Biochemist: The target is an archaeal OB domain-containing protein, with this sequence: MRQSKSTHRAKKTQAYRQKVSELVADSPVHRIELVLLRVYPRRMVYSDQYVGPVAAACGRDETGIVGVVLWNEQIEKVKVGDVLRIESGWCRSRNGELVVSTGKNGTMQILHR

The starting antibody Fv is: VH: QVQLVQSGAEVKKPGSSVKVSCKASGGSISSNLISWVRQAPGQGLEWMGWILPKRGITNYAQKFQGRVIITADESSNTAYMELNSLKSEDTAVYYCAKSALDEGIFGIVKEDVGMDIWGQGTMVTVSS VL: DIVLTQTPLSLPVSLGDQASISCRSSQSMLDSILDSYFHWYLQKPGQSPKLLIYKVSNRASGVPDRFSGSGSGTDFTLKISRVEAEDLGVYFCSQDDTNYRSTFGAGTKLELK

A model of the two together, with the target as the first chain:
């Protein structure tokens, strides 16, 4: 029971995903899974930290809707309706709305199309 | 507070070139878009192009492509605009302007939004 | 290329009047909830332009709250709730494309009756 619960907790922690309702601004996002609802037209960014295309998007889970930022090649990989997983990402607040992205060190993968 | 001071007025003949300087003080311009905007007498504003000094990336208005060269020297904190093959219709006041930085829609990088600091302008007169 | 159409081109006022200036873009830069890179500038006689409003509705530093901007899509408006003598001059709207290439309206001269 304890070993089984510890193993379940370890496996559940590794497989645990945050819900949109649990997101906190200016905090890491360890794992979130979202259905991509919309991808907006890309815009170029010209900064000393990044030069390249960026696109805003909307994603949802059963608890809510959140903004998603797609960088560079991520934009071309996704389609509306995809289930995306973002790991080691970041959550920020902009104009009172939450946004998640991979940031510089996170990953994104398409789970389902 | 950043201030932009431009080189003095110039009188030029058609077919010649002009190079206007824009020296910044009170802060670096390396991480901002620096734009050049001109205003012919009694007319509105016309954007010519920008440079991102730190990356050396430029973008020019199509009307000026091939005639304008925008450069920057980070060590002197100075941007330059050179306009070649001058015509009488190039008679104008030439402004440099620094873009403001704001938190971008994406929340991770700052983005240039508007031109918040302007130089005093440089009158360039082209007459035969 | 974006074309910005300002109306009116001349706006005679008395001090204390409310003033309203319109700017219409030939294109919507965004078909989405993304920010419009739409700005307002004031050029007082003999001076360089000064940023008043950036990104539709944000007042630049030191701009009094009697100035307000609004709009979306292709239609944008600058309002001055009570015109003061220092507000006289030429107002320009501006819009940046996705590569920060700027376009200016022709200007609206705010002048005393």
């Amino acid at each position: 029971m304890r070993q089984s619960k510890s193993t379940h907790r370890a496996k559940k922690t590794q497989a645990y995903r945050q819900k949109v309702s649990e997101l906190v601004a200016d905090s890491p996002v360890h794992r979130i899974e979202l259905v991509l609802l919309r991808v907006y037209p890309r815009r170029m960014v010209y900064s000393d930290q990044y030069v390249g295309p960026v696109a805003a998007a909307c994603g949802r889970d059963e608890t809510g809707i959140v903004g998603v930022v797609l960088w560079n090649e991520q934009i071309e990989k996704v389609k509306v309706g995809d289930v995306l997983r973002i790991e080691s990402g970041w959550c920020r607040s902009r104009n009172g709305e939450l946004v998640v992205s991979t940031g510089k060190n996170g990953t994104m993968q398409i789970l389902h199309r | 507070q950043v201030q932009l001071v431009q080189s003095g007025a110039e009188v030029k003949k058609p077919g010649s070139s002009v190079k206007v300087s824009c020296k910044a003080s009170g802060g670096s311009i390396s991480s901002n878009l620096i734009s050049w905007v001109r205003q012919a007498p009694g007319q509105g504003l016309e954007w010519m192009g920008w440079i991102l000094p730190k990356r050396g990336i430029t973008n020019y208005a199509q009307k000026f492509q091939g005639r304008v060269i925008i450069t920057a020297d980070e060590s002197s904190n100075t941007a330059y605009m050179e306009l070649n093959s001058l015509k009488s219709e190039d008679t104008a006041v030439y402004y440099c302007a620094k873009s403001a930085l704001d938190e971008g829609i994406f929340g991770i990088v700052k983005e240039d939004v508007g031109m918040d600091i302007w130089g005093q302008g440089t009158m360039v007169t082209v007459s035969s | 290329d974006i074309v910005l159409t300002q109306t009116p081109l001349s706006l005679p006022v008395s001090l204390g009047d409310q003033a309203s200036i319109s700017c219409r873009s030939s294109q919507s830069m965004l078909d989405s909830i993304l920010d419009s890179y739409f700005h307002w500038y004031l050029q007082k006689p003999g001076q360089s332009p000064k940023l008043l409003i950036y990104k539709v509705s944000n007042r630049a530093s030191g701009v009094p709250d009697r100035f307000s901007g609004s709009g979306s899509g292709t239609d944008f408006t600058l309002k001055i709730s009570r015109v003061e003598a220092e507000d006289l001059g030429v107002y320009f709207c501006s819009q940046d494309d996705t590569n920060y290439r700027s376009t200016f309206g022709a200007g609206t001269k705010l002048e005393l009756k």

Structural biologist: All the structures and binding effects we discuss are computed by a model, and none is measured in a laboratory.

Biochemist: I number each chain sequentially, with H: for heavy, L: for light and no prefix for the target. What does L:S32->N in CDR-L1 do?

Structural biologist: It is predicted to be neutral. A small hydroxyl gives way to a longer amide, but neither version has a reliable placement on the target, so there are no contacts to interpret. The starting design remains the current lead.

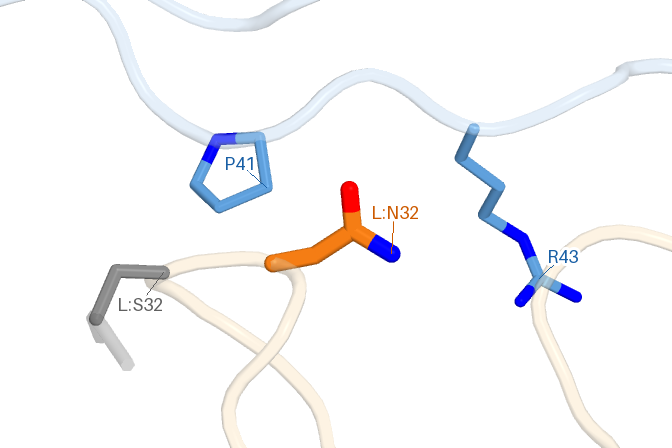
L:S32->N near target P41 and R43, with the old binder overlaid on the new pose, the old side chain gray, the new one orange and target residues blue. Dashes in these pictures mark polar contacts in a single prediction; only those that persist from model to model count as bonds in the text.

Biochemist: And H:V109->I, in CDR-H3?

Structural biologist: Predicted affinity stays about level. Isoleucine adds a carbon to an already branched, hydrophobic side chain, and the binding mode is still uncertain. Valine stays.

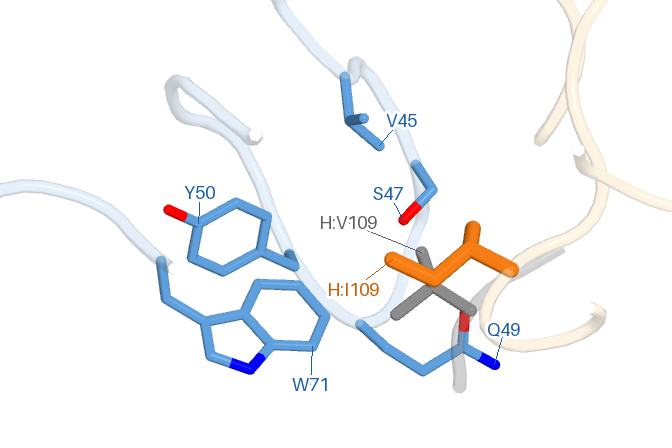
H:V109->I with target V45, S47, Q49, Y50 and W71.

Biochemist: What about its neighbor, H:I108->F?

Structural biologist: That is computed to be favorable. The antibody now settles into a defined pose, with the phenyl ring against target V69, W71, W90, R92, V99, V100 and S101. These strand residues offer aromatic and aliphatic surfaces, plus an arginine that can lie against a ring. A broad, flat side chain probably anchors the loop there better than isoleucine does. This candidate becomes the current lead.

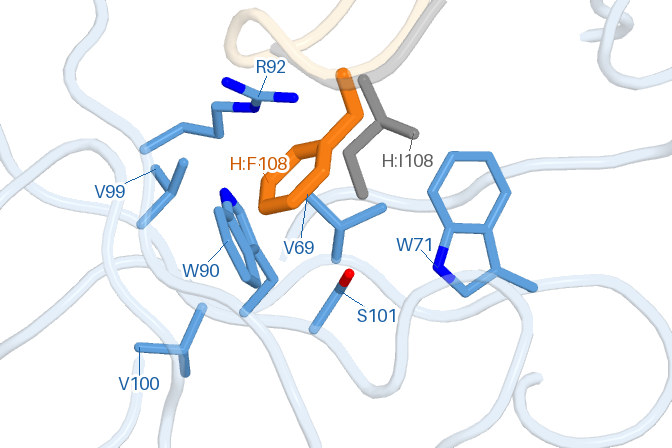
H:I108->F among target V69, W71, W90, R92, V99, V100 and S101.

Biochemist: How does L:Y100->Q in CDR-L3 compare with that?

Structural biologist: Predicted affinity rises sharply. The tyrosine only rests against target Y46, whereas glutamine keeps that contact and also hydrogen-bonds to the Y46 backbone. Elsewhere, H:L52 meets S47, and L:N99 loses its hydrogen bond to Y46. A slim, flexible amide seems better able to reach the exposed backbone of this strand than a rigid ring. The substitution joins the current lead.

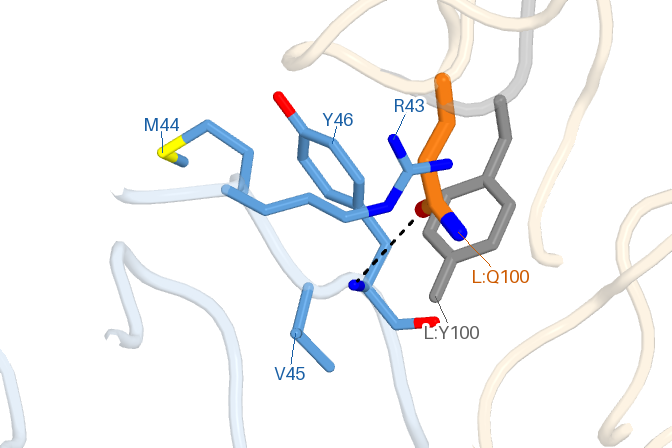
L:Y100->Q beside target R43, M44, V45 and Y46.

Biochemist: What happens with L:Y37->D in CDR-L1?

Structural biologist: The predicted effect is negligible. Tyrosine lies against target R43, and the shorter aspartate hardly reaches it, despite their opposite charges. The pose moves: H:D102 gains a salt bridge to R94, H:I105 meets V69 and H:F106 meets Y50, while H:F108 lets go of W90, R92 and V100. These gains and losses may cancel. Tyrosine is retained.

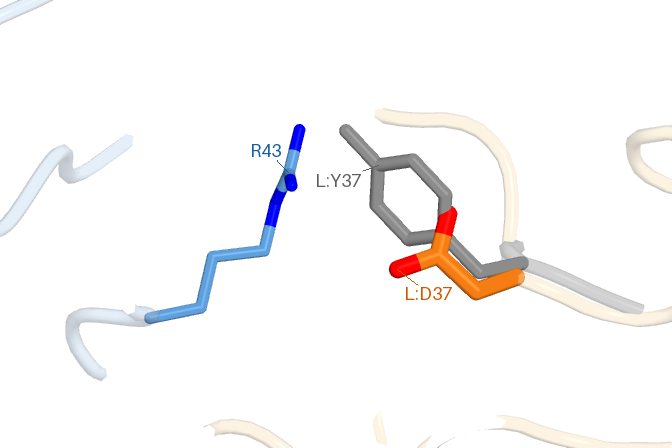
L:Y37->D and target R43, with the old binder overlaid on the new pose.

Biochemist: Suppose we combine H:L52->F in CDR-H2 with H:F106->Y in CDR-H3.

Structural biologist: The pair is predicted to be strongly beneficial. At H:52, phenylalanine keeps leucine's contacts with target Y46 and S47 and extends to V51. At H:106, the ring stays on V54, A55 and A56 but trades R43 and V45 for V69, with no hydrogen bond apparent for its new hydroxyl.

Around them, H:L33 reaches Y46 and L:N99 hydrogen-bonds to R42. H:R55 gives up its bonds to the S47 and D48 backbone, and H:I57 leaves V51. A better fit of the rings on nonpolar surfaces is a plausible explanation, but neither substitution can be credited alone. Both enter the current lead.

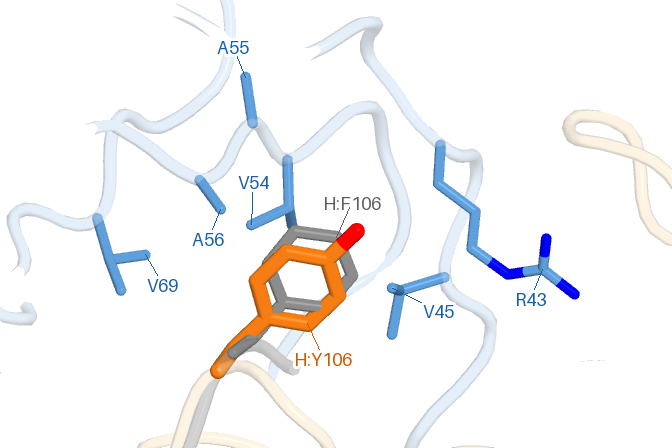
H:F106->Y with target R43, V45, V54, A55, A56 and V69.

Biochemist: What does H:R55->K do in CDR-H2?

Structural biologist: It is computed to be neutral. Arginine leans on target V51, while lysine keeps the positive charge and only grazes that valine. The contact seems to contribute little. The current lead keeps arginine.

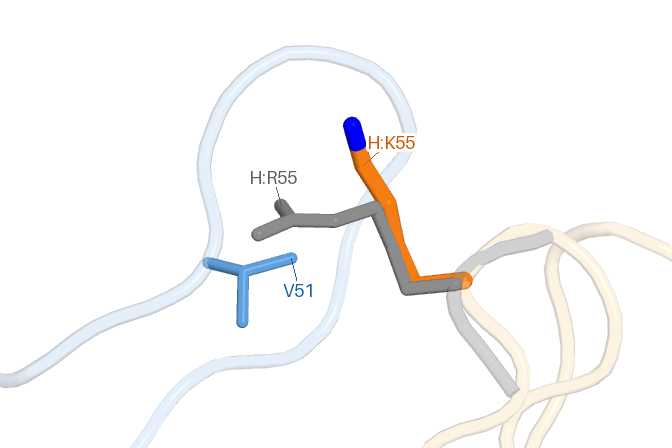
H:R55->K beside target V51.

Biochemist: And H:F108->M together with L:Y37->Q?

Structural biologist: Predicted affinity falls. Methionine holds on to target W71, W90, R92, V100 and S101 but misses V69 and V99. Glutamine lies against R43, as tyrosine does. H:E103 gains a salt bridge to R92, and the L:N99 bond to R42 disappears. I suspect a flexible chain fills the hydrophobic site less well than a ring, though the two substitutions are not separated here. Neither is kept.

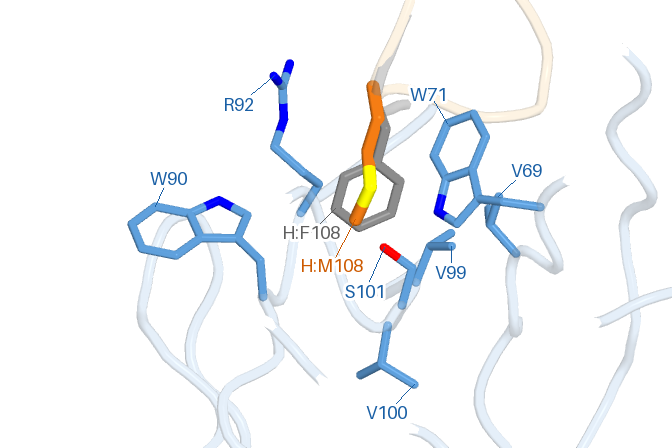
H:F108->M among target V69, W71, W90, R92, V99, V100 and S101.

Biochemist: How does H:I105->H in CDR-H3 fare?

Structural biologist: Predicted affinity hardly moves. Histidine loses isoleucine's packing against target R94, but the backbone hydrogen bond to that residue survives. The nearby bond from the H:G107 backbone to R92 is lost. Position H:105 may contribute mainly through its main chain, which would explain the tolerance. Isoleucine stays.

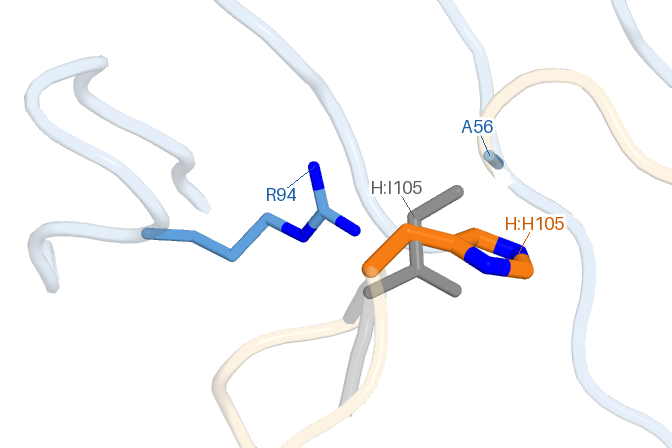
H:I105->H with target A56 and R94.

Biochemist: What about H:G104->E, just before it?

Structural biologist: The predicted effect is negative. The glycine backbone hydrogen-bonds to target R94, while glutamate loses that bond, makes only marginal contact and forms no salt bridge. L:L34 picks up A56 and R94, but H:F52 leaves V51 and H:V109 leaves V45. Glycine can adopt backbone angles that other residues resist, and the loop may depend on that here. We keep glycine.

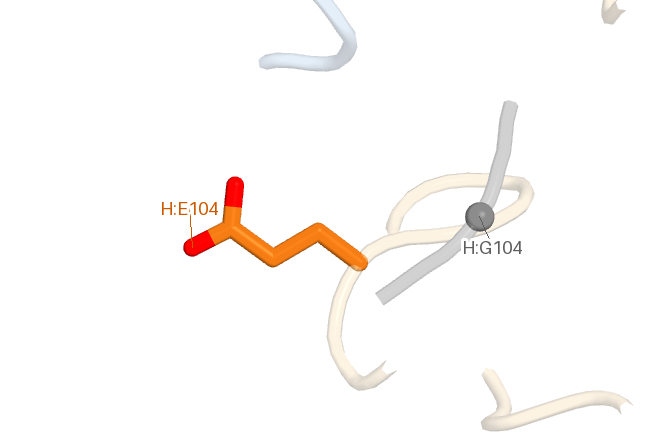
H:G104->E, with the old binder overlaid on the new pose and no target residue close enough to be drawn.

Biochemist: What does H:F108->P give?

Structural biologist: It is predicted to be deleterious. Of the whole site that phenylalanine covers, proline just brushes target R92. H:G107 loses its bond to R92, H:V109 its contact with V45 and L:N99 its bond to R42. A new salt bridge from H:D102 to R94 and a bond from the H:G104 backbone to R92 do not compensate. Proline is probably too small for the site, and it also constrains the backbone. The current lead stands.

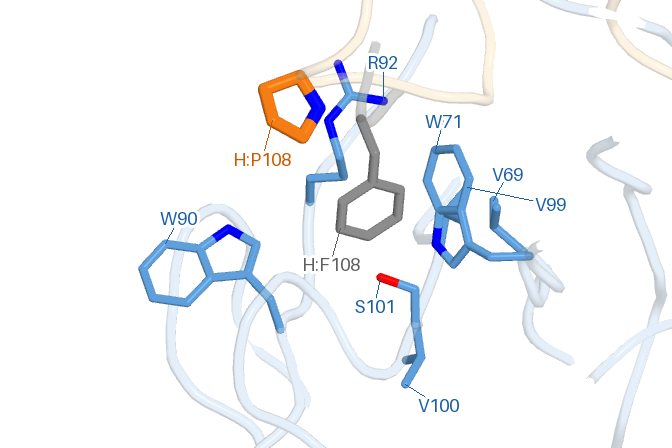
H:F108->P with target V69, W71, W90, R92, V99, V100 and S101.

Biochemist: And H:F108->W?

Structural biologist: That is computed to be unfavorable. The indole touches target W71 and G103 but loses the rest of phenylalanine's partners. H:Y106 gains W71 and leaves A56, and H:V109 comes off V45. Tryptophan appears too bulky to sit the same way, so the site seems to select for shape as well as hydrophobicity. Phenylalanine stays.

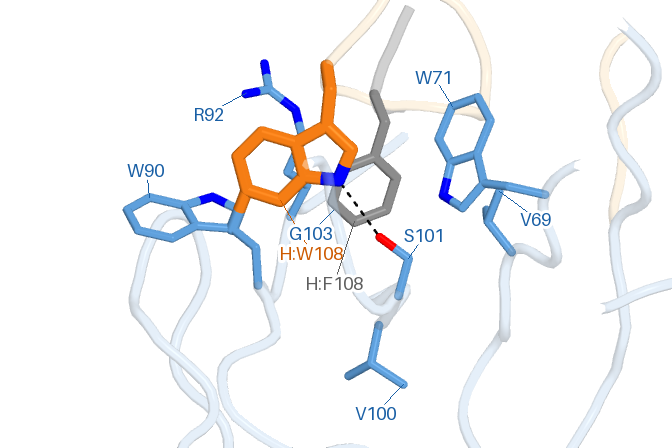
H:F108->W with target V69, W71, W90, R92, V100, S101 and G103.

Biochemist: What comes of H:G107->Q, between the two rings of CDR-H3?

Structural biologist: Predicted affinity drops. Glycine's backbone bond to target R92 is replaced by a hydrogen bond and packing between glutamine and W90, and the pose shifts. The backbones of H:E103 and H:G104 gain bonds to R94 and R92 respectively, and H:I105 meets V54. However, H:Y106 loses A56, and H:F108 loses V69 and W71. Making room for a side chain seems to unseat the flanking rings, so glycine is retained.

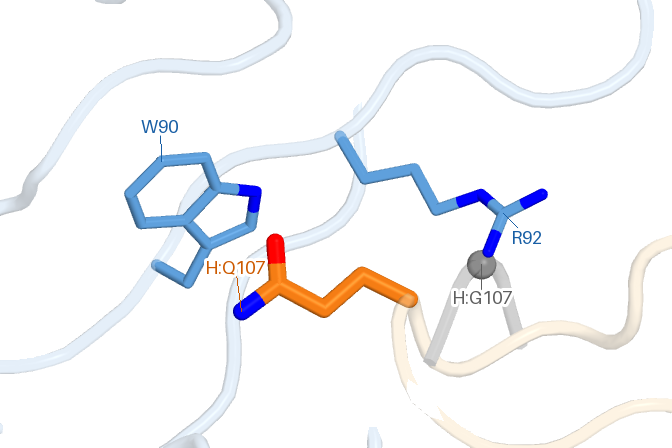
H:G107->Q with target W90 and R92, the old binder overlaid on the new pose.

Biochemist: Further along CDR-H3, what does H:D112->Q do?

Structural biologist: It is predicted to be neutral. Aspartate skims target Y46, while the longer glutamine hydrogen-bonds to its backbone. H:K54 gains packing against D48, but L:N99 loses its bond to R42, so this may be an even exchange. The current lead is unchanged.

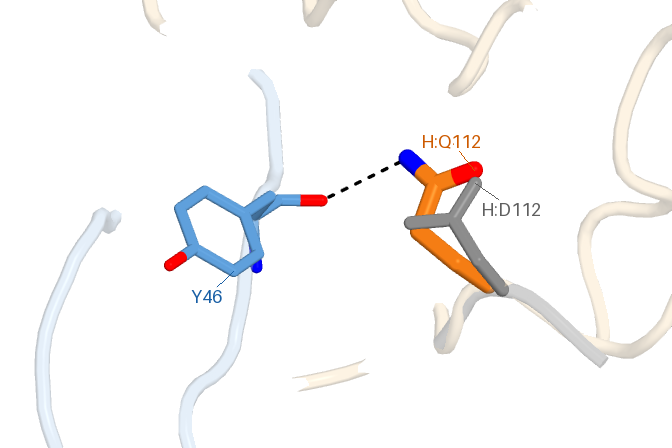
H:D112->Q beside target Y46.

Biochemist: And if H:D112->Q comes with L:F38->L in CDR-L1?

Structural biologist: The predicted effect is again negligible. Glutamine makes the same bond to the target Y46 backbone, with the same changes at H:K54 and L:N99. Neither residue at L:38 touches the target consistently, which fits leucine making no evident difference. Neither substitution is carried forward.

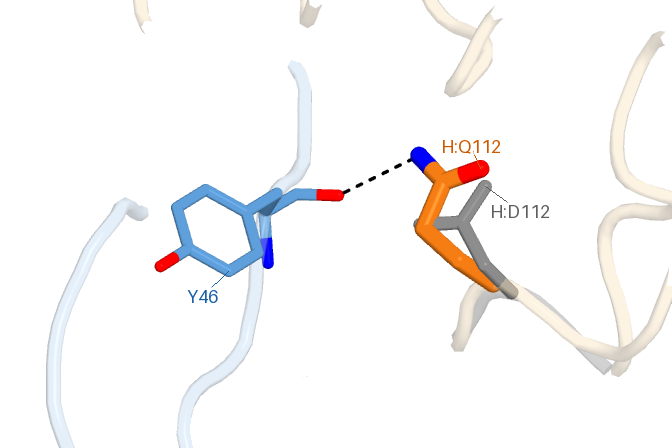
H:D112->Q and target Y46 in the candidate that also carries L:F38->L.

Biochemist: What about H:D112->M?

Structural biologist: This candidate is computed to be unfavorable. Methionine, like aspartate, scarcely touches target Y46. L:L30 gains P41, but H:L33 loses Y46, and H:V109 loses V45 and W71. Since aspartate and glutamine fare alike, the position may prefer a polar side chain, although its own contacts do not explain the wider losses. Aspartate stays.

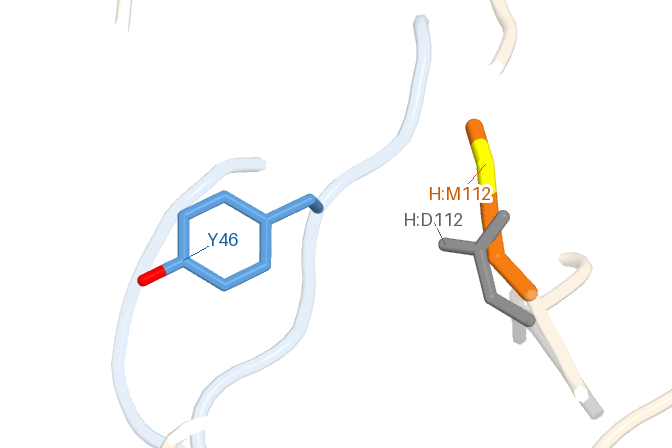
H:D112->M beside target Y46.

Biochemist: Which design comes out best overall?

Structural biologist: The one carrying H:I108->F, L:Y100->Q, H:L52->F and H:F106->Y. Its predicted binding is far better than that of the starting design, and its interface is modelled with confidence.

Its sequence is: VH: QVQLVQSGAEVKKPGSSVKVSCKASGGSISSNLISWVRQAPGQGLEWMGWIFPKRGITNYAQKFQGRVIITADESSNTAYMELNSLKSEDTAVYYCAKSALDEGIYGFVKEDVGMDIWGQGTMVTVSS VL: DIVLTQTPLSLPVSLGDQASISCRSSQSMLDSILDSYFHWYLQKPGQSPKLLIYKVSNRASGVPDRFSGSGSGTDFTLKISRVEAEDLGVYFCSQDDTNQRSTFGAGTKLELK

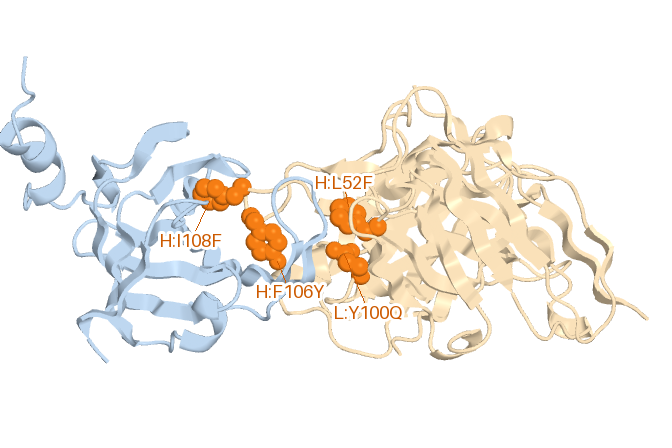
The whole final complex, with the target pale blue, the binder pale orange and the side chains that differ from the start as orange spheres.

Biochemist: So what does this target want from a binder?

Structural biologist: The predictions favor a CDR-H3 that lays hydrophobic side chains across the target's strands. Phenylalanine at H:108 fits the site around V69, W71, W90 and R92, flanked by H:Y106 on V54, A55 and A56, and H:V109 on V45 and W71. Glycines at H:104 and H:107 seem to let the loop lie close, with backbone bonds to R94 and R92.

Target Y46 is the other focus, surrounded by H:L33, H:W50, H:F52, H:I57 and L:Q100. The aromatic at H:52 is favored as a pair with H:Y106. At L:100 the preference is for glutamine, whose amide in the final model bonds to R43 and the M44 backbone. H:S31 and H:K54 add polar contacts with D48.

There is some latitude at H:55, H:105 and L:37, and H:112 accepts either polar residue tried. The predictions argue against proline or tryptophan at H:108, probably methionine there too, long side chains in place of the two glycines, and methionine at H:112. New salt bridges to the target's arginines bring no predicted gain in the candidates that form them, all of which also lose packing at H:108.